# Edits to an antibody Fv against a DUF4232 protein

The target is a DUF4232 domain-containing protein from Cellulomonas sp.

Target sequence: MGPQPCAAEALGLTLAADGASYPASALPTLTVTLVNNGLASCVVDAGEAQREIVIMSGTDRIWSSRDCAAGTALTRELLLARGAPDTTTVQWQRKRSAAGCPAGQPAALKGTYSATMTLAGVTSQAAVFVLP

Starting Fv, numbered sequentially along each chain: VH: EVKLHQSGAELVNPGASVKISCKAPGYLFISTYMEWVKQRPGHGLEWIGEIHPQKGNINYNEKFKDKATFTADTSSNTAYMQLSSLTSDDSAVYYCAKGQFAYWGQGTTVTVSS VL: DIELTQSPSSMYASLGERVTITCKASQDILKVLNWFQQKPGKSPKTLIYHASILKDGVPSRFSGSGSGQDYSLIISSLEFEDMGIYYCLQPLDHPRTFGGGTKLELK

Predicted starting complex, target first:
Amino acid sequence: MGPQPCAAEALGLTLAADGASYPASALPTLTVTLVNNGLASCVVDAGEAQREIVIMSGTDRIWSSRDCAAGTALTRELLLARGAPDTTTVQWQRKRSAAGCPAGQPAALKGTYSATMTLAGVTSQAAVFVLP
Amino acid sequence: EVKLHQSGAELVNPGASVKISCKAPGYLFISTYMEWVKQRPGHGLEWIGEIHPQKGNINYNEKFKDKATFTADTSSNTAYMQLSSLTSDDSAVYYCAKGQFAYWGQGTTVTVSS
Amino acid sequence: DIELTQSPSSMYASLGERVTITCKASQDILKVLNWFQQKPGKSPKTLIYHASILKDGVPSRFSGSGSGQDYSLIISSLEFEDMGIYYCLQPLDHPRTFGGGTKLELK
């Protein structure tokens, strides 16, 4: 009997920024951690088709990991052992993005930013940081 | 839920060195700075400095740059702070913290004998 | 260095009372301010980050507010377990700095 799909309620999803403030040209690095908190190994697709990181400033939608995701792996099937983490990183280039990946997007302005992650029907808590 | 585990209490002679360890879950260890903080009764809390285990960045508080040395071992998810040339002023509880201070270790008491 | 000045240094309050603790920064810290609680012999427990965001697992009677240089921690209805020392911390700039603490005792 093969492993079953991961139930959403068994998955833990964390998005963490590596700093609270990014002065000058410092670039935020966001770490995505997916953990199987269930009792048995399970299978989940953690590919780019199943995930999205969105960065907001207030109500202004600034950037999405999906906007320019052409050429990235759309599927990434994982067998997650009990308690085992899957960790990936994304570095944000401090630029806006939009659907369709248009060229010439402006730099993000100073202010407060909130990043959230959705993966496999699970949404992370916000990672909050400042561009001073 | 998240546990940072520090090494045990130390009783040391003046002039000696001590090395304090702090272990974090691997995903947390590599993703944020490890912070080090000193606490003495009546003197409040002082930031000693920080190390980013993945990026290798180290920032010392100028006050402690000749006192503390940071290292990190990603294979064991453990960071270390060495305190050198110990004096009675170094007697304190030392904490590690991660996640922009969201998670704290249990503290390590260092006592420098008189 | 950014100085954080907490007020009051100590206070007494009754169960069910609304408690306000303040932290004043020597310059604008852009809401990059944490509040944490420490009980005797225990490690710090972070309550609030980014001035107003409640950490998971922290009771909703805790809240934070403020901007610029002036910040407050509020306990809407004091409970016995809330006794301890409260600190603010700014992780905006180097060196990271702490307030002097506010000791909260039962009246």

The structures and binding effects described here, however plausible, are computed predictions and not measurements.

## Design 1: VH Y33H/P53T/Q100H and VL L30I

VH Y33H/P53T/Q100H with VL L30I is expected to weaken binding greatly, and no reliable pose emerges. In the starting design, VH Gln100 in CDR-H3 hydrogen-bonds to the backbone of target Ala17 and lies against Gly19 and Ala20. A rigid imidazole may fit there less well than a flexible amide, but the other edits could also be responsible. The starting design remains the current lead.

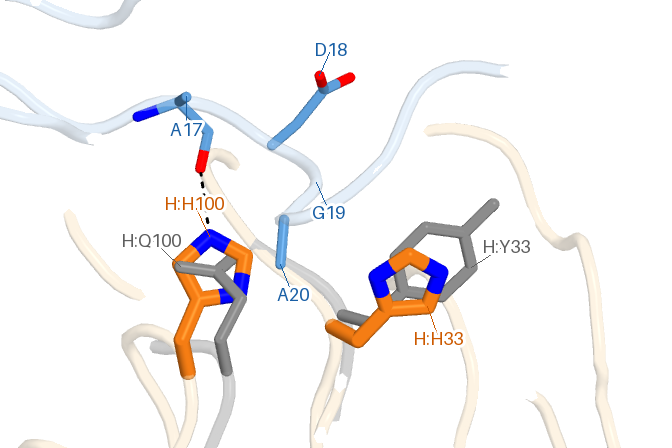
VH Q100H and Y33H beside target Ala17, Asp18, Gly19 and Ala20, with old side chains gray, new ones orange and target residues blue. The close-ups each come from a single predicted structure, whose polar contacts are dashed; a bond that most other predictions lack is treated as absent in the text.

## Design 2: VH S31H/T32S and VL L30F/D56G

The predicted effect of VH S31H/T32S with VL L30F/D56G is strongly unfavorable for binding. Rings replace VH Ser31, which rests on target Thr31, and VL Leu30, which covers target Val130 and Pro132. Glycine cannot reproduce the side-chain chemistry of VL Asp56, a hydrogen-bond partner of target Gln125. With no dependable pose, these possible costs cannot be separated.

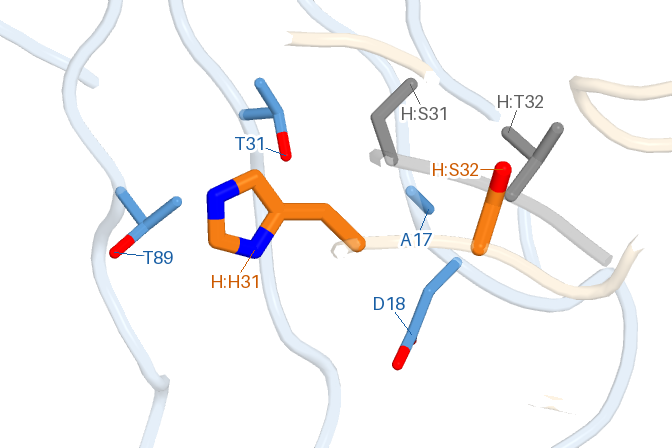
VH S31H and T32S near target Ala17, Asp18, Thr31 and Thr89.

## Design 3: VL I53M

When VL I53M is applied, predicted binding stays about the same. VL Ile53 in CDR-L2 packs against Val128 on a target strand, whereas methionine only grazes it. This hydrophobic contact apparently tolerates some loosening. The current lead keeps isoleucine.

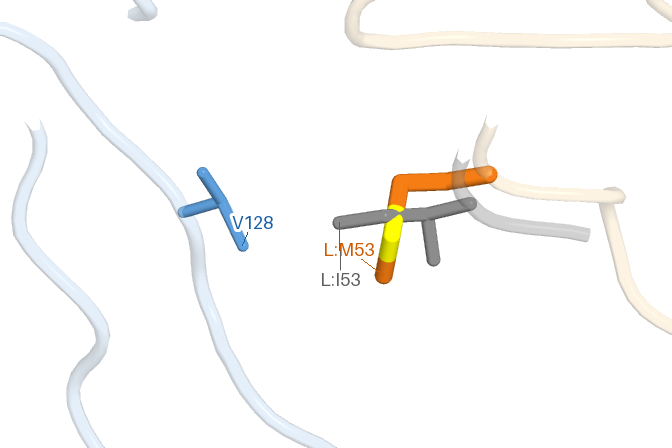
VL I53M beside target Val128.

## Design 4: VH H52N/K55N and VL L30I/K31Y

If VH H52N/K55N and VL L30I/K31Y are engineered into the Fv, it is predicted to be a far looser partner, with no settled pose. In the current lead, CDR-H2 holds target Asp18 through a hydrogen bond from VH His52 and a salt bridge from VH Lys55, which also hydrogen-bonds to target Thr29. Asparagine is neutral and shorter than lysine, so a lost charge pair is a plausible cause, though not an isolated one.

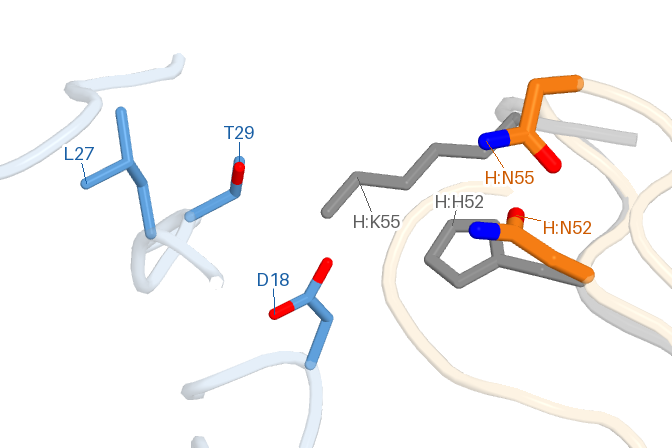
VH K55N and H52N, laid onto the earlier design's pose, with target Asp18, Leu27 and Thr29.

## Design 5: VH S31R

VH S31R is expected to weaken binding greatly. The small serine in CDR-H1 sits against target Thr31, and arginine alone is enough to leave the model without a credible pose. The likely inference is that this threonine-rich strand surface cannot accommodate a long, charged side chain here.

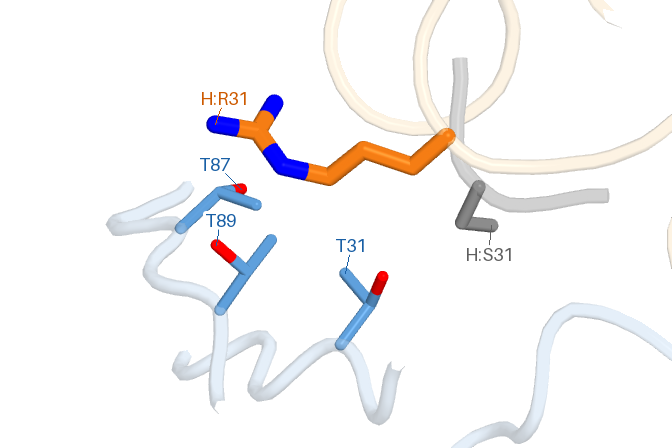
VH S31R near target Thr31, Thr87 and Thr89.

## Design 6: VH I30E and VL L30H/D56N/P91A

For VH I30E with VL L30H/D56N/P91A, the computed effect on binding is unfavorable. VL His30 keeps leucine's contact with target Val130 but loses Pro132. VL Asn56 only brushes target Gln125, which hydrogen-bonds to VL Tyr49 instead. VH Glu30 gives up a faint contact with target Thr87, and VL Ala91 lightly meets target Ala20 and Ser21. Poorer coverage of the nonpolar patch may contribute, and the current lead stands.

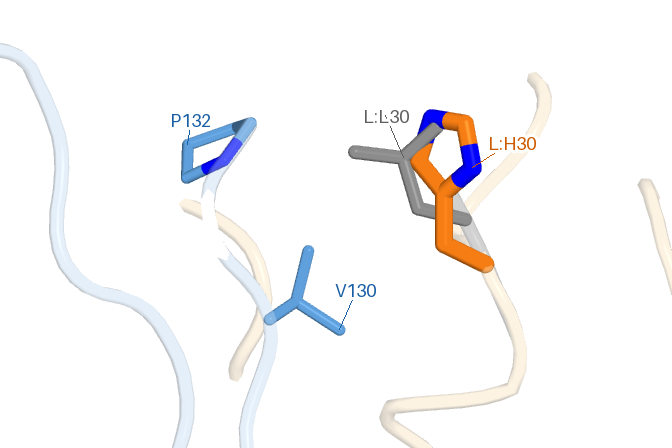
VL L30H beside target Val130 and Pro132.

## Design 7: VH T32S

When VH T32S is applied, modelled binding strengthens. Threonine at this CDR-H1 position skims target Ala17 and Asp18, and serine skims only Asp18, so the local contacts explain little. However, VH Lys55 gains a hydrogen bond to the backbone of target Leu27, suggesting that removing a methyl group lets neighboring loops settle differently. This edit is evidently not enough by itself to explain design 2's predicted loss. Design 7 becomes the current lead.

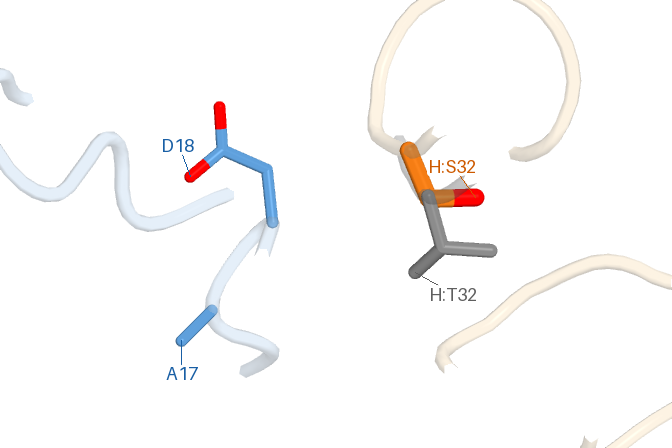
VH T32S beside target Ala17 and Asp18.

## Design 8: VH Q54K and VL P91L

With VH Q54K and VL P91L built in, the target is predicted to find the Fv a tighter partner. VL Leu91 in CDR-L3 rests on target Ala20, as proline does in design 7, and VL Val32 now joins it there. VH Lys54 just reaches target Thr89, where glutamine has no lasting contact. A snugger hydrophobic cradle for Ala20 may help, but either edit could carry the gain. Both enter the current lead.

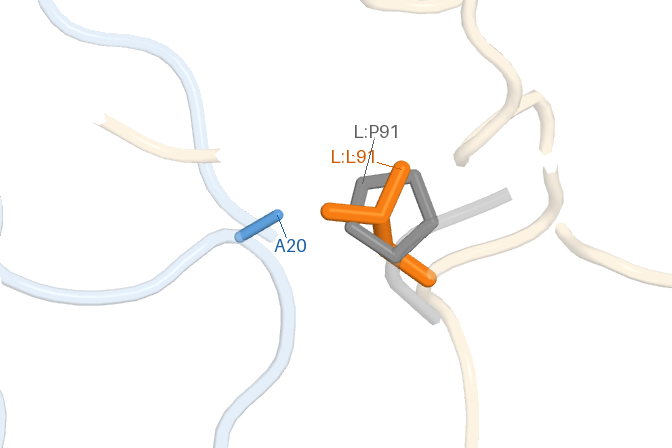
VL P91L beside target Ala20.

## Design 9: VL L91P/R96H

VL L91P/R96H is expected to weaken binding. The restored proline makes only glancing contact with target Ala20, and VL Val32 loses its hold on that residue. Neither arginine nor histidine at VL position 96 engages the target consistently. This supports a role for leucine in enclosing Ala20, although an indirect effect of R96H remains possible. Design 8 stays the current lead.

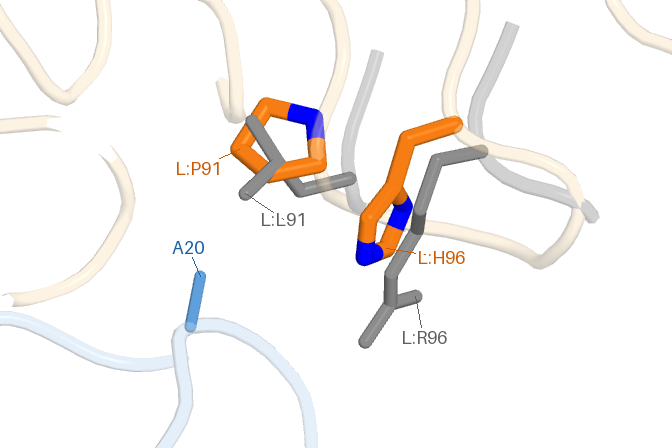
VL L91P and R96H near target Ala20.

## Design 10: VL L91F/L92Y

The modelled effect of VL L91F/L92Y is very unfavorable for binding, and no trustworthy pose results. In the current lead, VL Leu91 meets target Ala20 while the backbone of VL Leu92 hydrogen-bonds to target Ser21. Adjacent aromatic rings may crowd a loop that must approach the target closely.

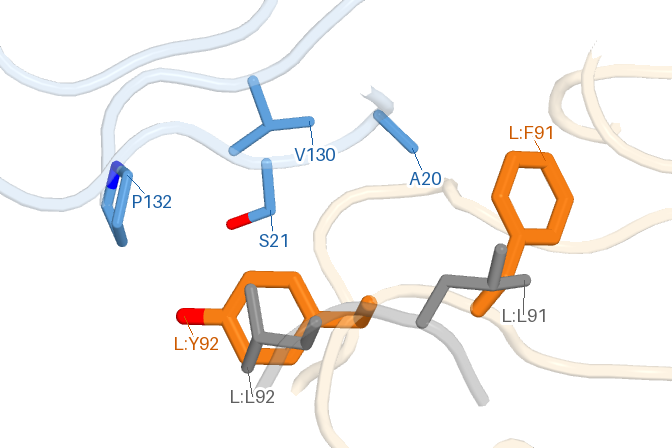
VL L92Y and L91F near target Ala20, Ser21, Val130 and Pro132.

## Design 11: VH S32H/Y33F/Q100H and VL L30I

When VH S32H/Y33F/Q100H and VL L30I are applied, predicted binding weakens sharply. VH His100 keeps glutamine's hydrogen bond to the backbone of target Ala17 but loses the one to Asp18, and its packing shifts from Gly19 and Ala20 to Asp18 and Gly19. VL Val32 also leaves target Ala20. VH His32 and Phe33 make only marginal contacts, and VL Ile30 preserves those of leucine. Uncovering Ala20 is one possible reason for the decline.

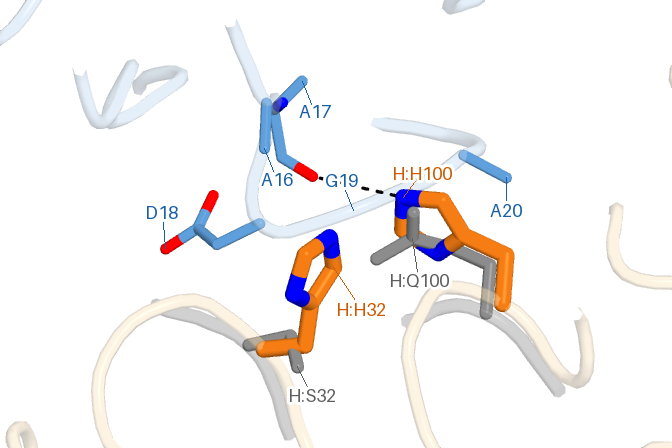
VH Q100H and S32H along target Ala16 through Ala20.

## Design 12: VH S32T/K54Q and VL L30E/R96H

If VH S32T/K54Q and VL L30E/R96H are introduced, the Fv is expected to be a much looser partner, without a reliable pose. The VH edits undo changes adopted earlier, and VL L30E puts a carboxylate where leucine covers target Val130 and Pro132. Burying charge against nonpolar side chains is generally costly, though its share of this result is unknown.

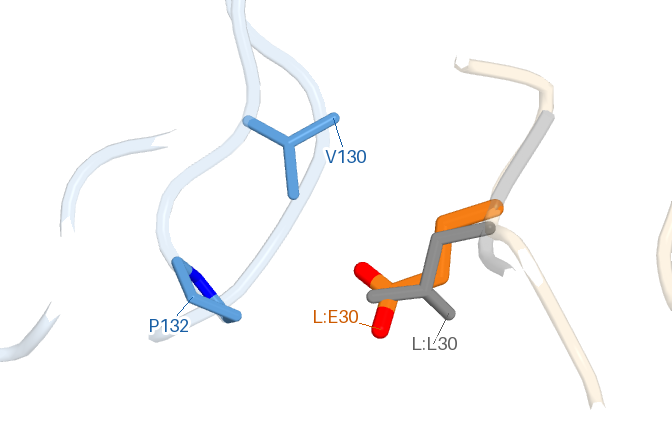
VL L30E beside target Val130 and Pro132.

## Design 13: VH S31Y

VH S31Y is expected to weaken binding greatly. Tyrosine packs against target Thr89 instead of serine's partner, Thr31, and VH Tyr27 loses its contact with target Thr33. The ring appears to displace CDR-H1 from the strand. Together with the arginine result, this points to size as the constraint at VH position 31.

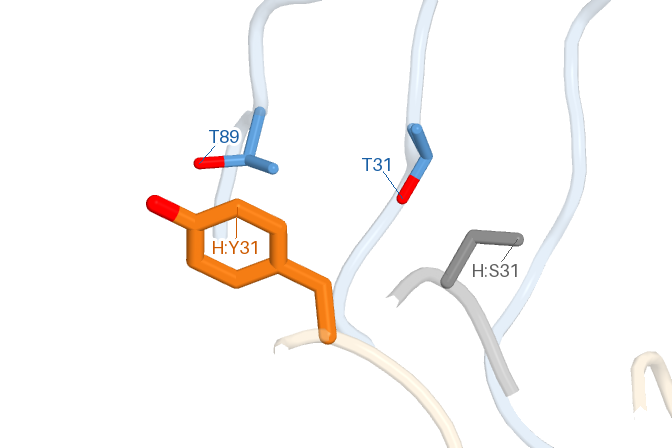
VH S31Y near target Thr31 and Thr89.

## Design 14: VH I30M/S31R/K55H and VL L91Y

The predicted effect of VH I30M/S31R/K55H with VL L91Y is strongly unfavorable for binding, with no convincing pose. VH S31R is already disruptive alone. In addition, histidine is shorter than VH Lys55 and usually neutral, making it a doubtful salt-bridge partner for target Asp18, and tyrosine adds bulk beside target Ala20. The result says little about those edits individually.

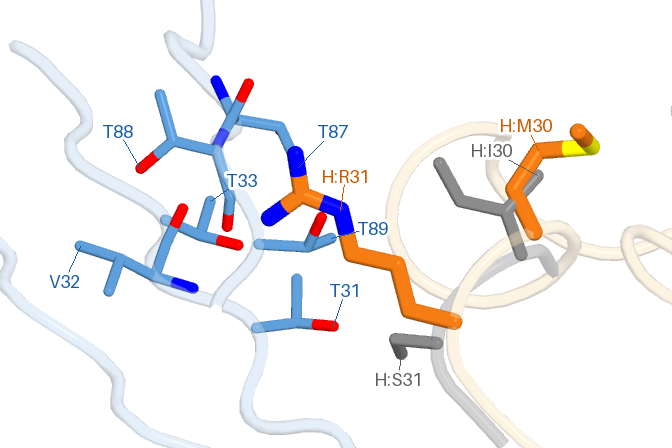
VH S31R and I30M, laid onto the earlier design's pose, near target Thr31 through Thr33 and Thr87 through Thr89.

## Design 15: VH Y27F/S31A/G99Q and VL Y49I

When VH Y27F/S31A/G99Q and VL Y49I are applied, computed binding strengthens. VH Phe27 and Ala31 retain the packing on target Thr33 and Thr31, respectively. Each drops a hydroxyl, which may suit contact with threonine methyl groups, and alanine keeps position 31 small. VH Gln99 adds a light touch on target Ala16, while the framework position VL 49 has no persistent contact before or after. These modest changes do not single out a cause. The whole set is carried into the current lead.

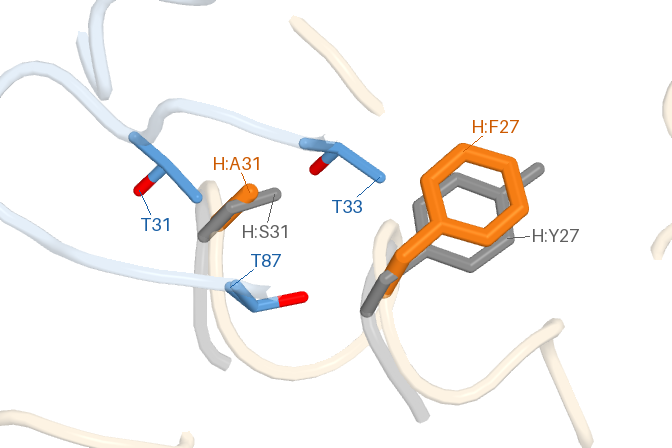
VH Y27F and S31A near target Thr31, Thr33 and Thr87.

## Design 16: VH Y33N and VL V32T/D56G/L92F

With VH Y33N and VL V32T/D56G/L92F engineered in, the target is predicted to find the Fv a far looser partner. The more polar VL Thr32 keeps target Ala20 but loses Val130, and VL Gly56 forfeits the hydrogen bond to target Gln125. VL Phe92 retains the backbone bond to target Ser21 and reaches Pro132, but VL Leu30 loses Pro132, so that contact merely changes hands. VH Asn33, like tyrosine, hardly meets target Asp18. The VL losses probably contribute, and none of these edits is kept.

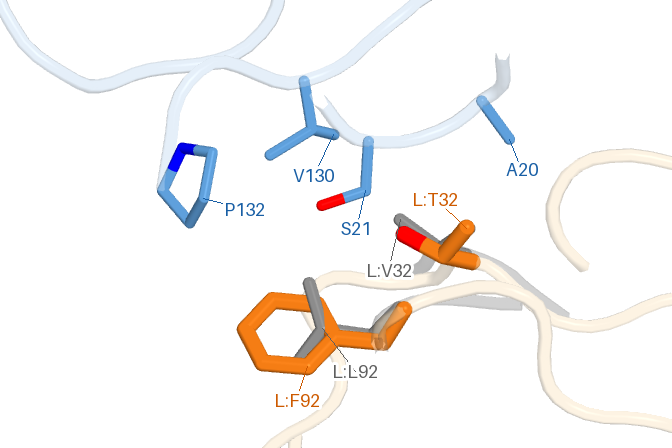
VL L92F and V32T near target Ala20, Ser21, Val130 and Pro132.

## The resulting Fv

Design 15 is the best overall and is predicted to bind far better than the starting Fv. It carries VH Y27F/S31A/T32S/Q54K/G99Q and VL Y49I/P91L. Its interface is modelled with confidence and includes a hydrogen bond from VH Lys54 to target Thr89.

Final sequence: VH: EVKLHQSGAELVNPGASVKISCKAPGFLFIASYMEWVKQRPGHGLEWIGEIHPKKGNINYNEKFKDKATFTADTSSNTAYMQLSSLTSDDSAVYYCAKQQFAYWGQGTTVTVSS VL: DIELTQSPSSMYASLGERVTITCKASQDILKVLNWFQQKPGKSPKTLIIHASILKDGVPSRFSGSGSGQDYSLIISSLEFEDMGIYYCLQLLDHPRTFGGGTKLELK

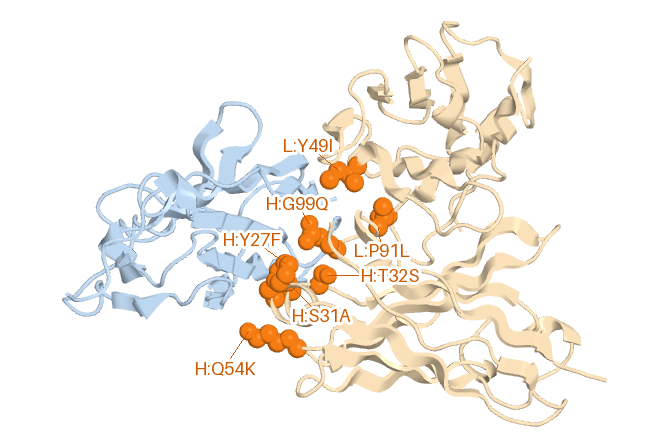
The final complex, with the target pale blue, the binder pale orange and side chains that differ from the start as orange spheres.

## What this target asks of a binder

The predictions favor a close fit around the target loop from Asp18 to Ser21. VH His52 and a positive VH Lys55 hold Asp18, VH Gln100 bonds to the loop's backbone, and the backbone of VL Leu92 bonds to Ser21. Aliphatic side chains at VL positions 32 and 91 appear to suit Ala20.

On the threonine-rich strands, the models favor a small residue at VH position 31, an aromatic ring at VH 27 and serine over threonine at VH 32. Target Val128, Val130 and Pro132 suit nonpolar partners, supplied by VL Ile53, Val32 and Leu30, with VL His50 also against Val128 and VL Asp56 bonding to target Gln125.

The clearest thing to avoid is bulk at VH position 31. Replacing VH Lys55 or Gln100, placing polar residues at VL 30 or 32, putting a ring at VL 91 and removing VL Asp56 also accompany weaker predicted binding, though only in combination with other edits.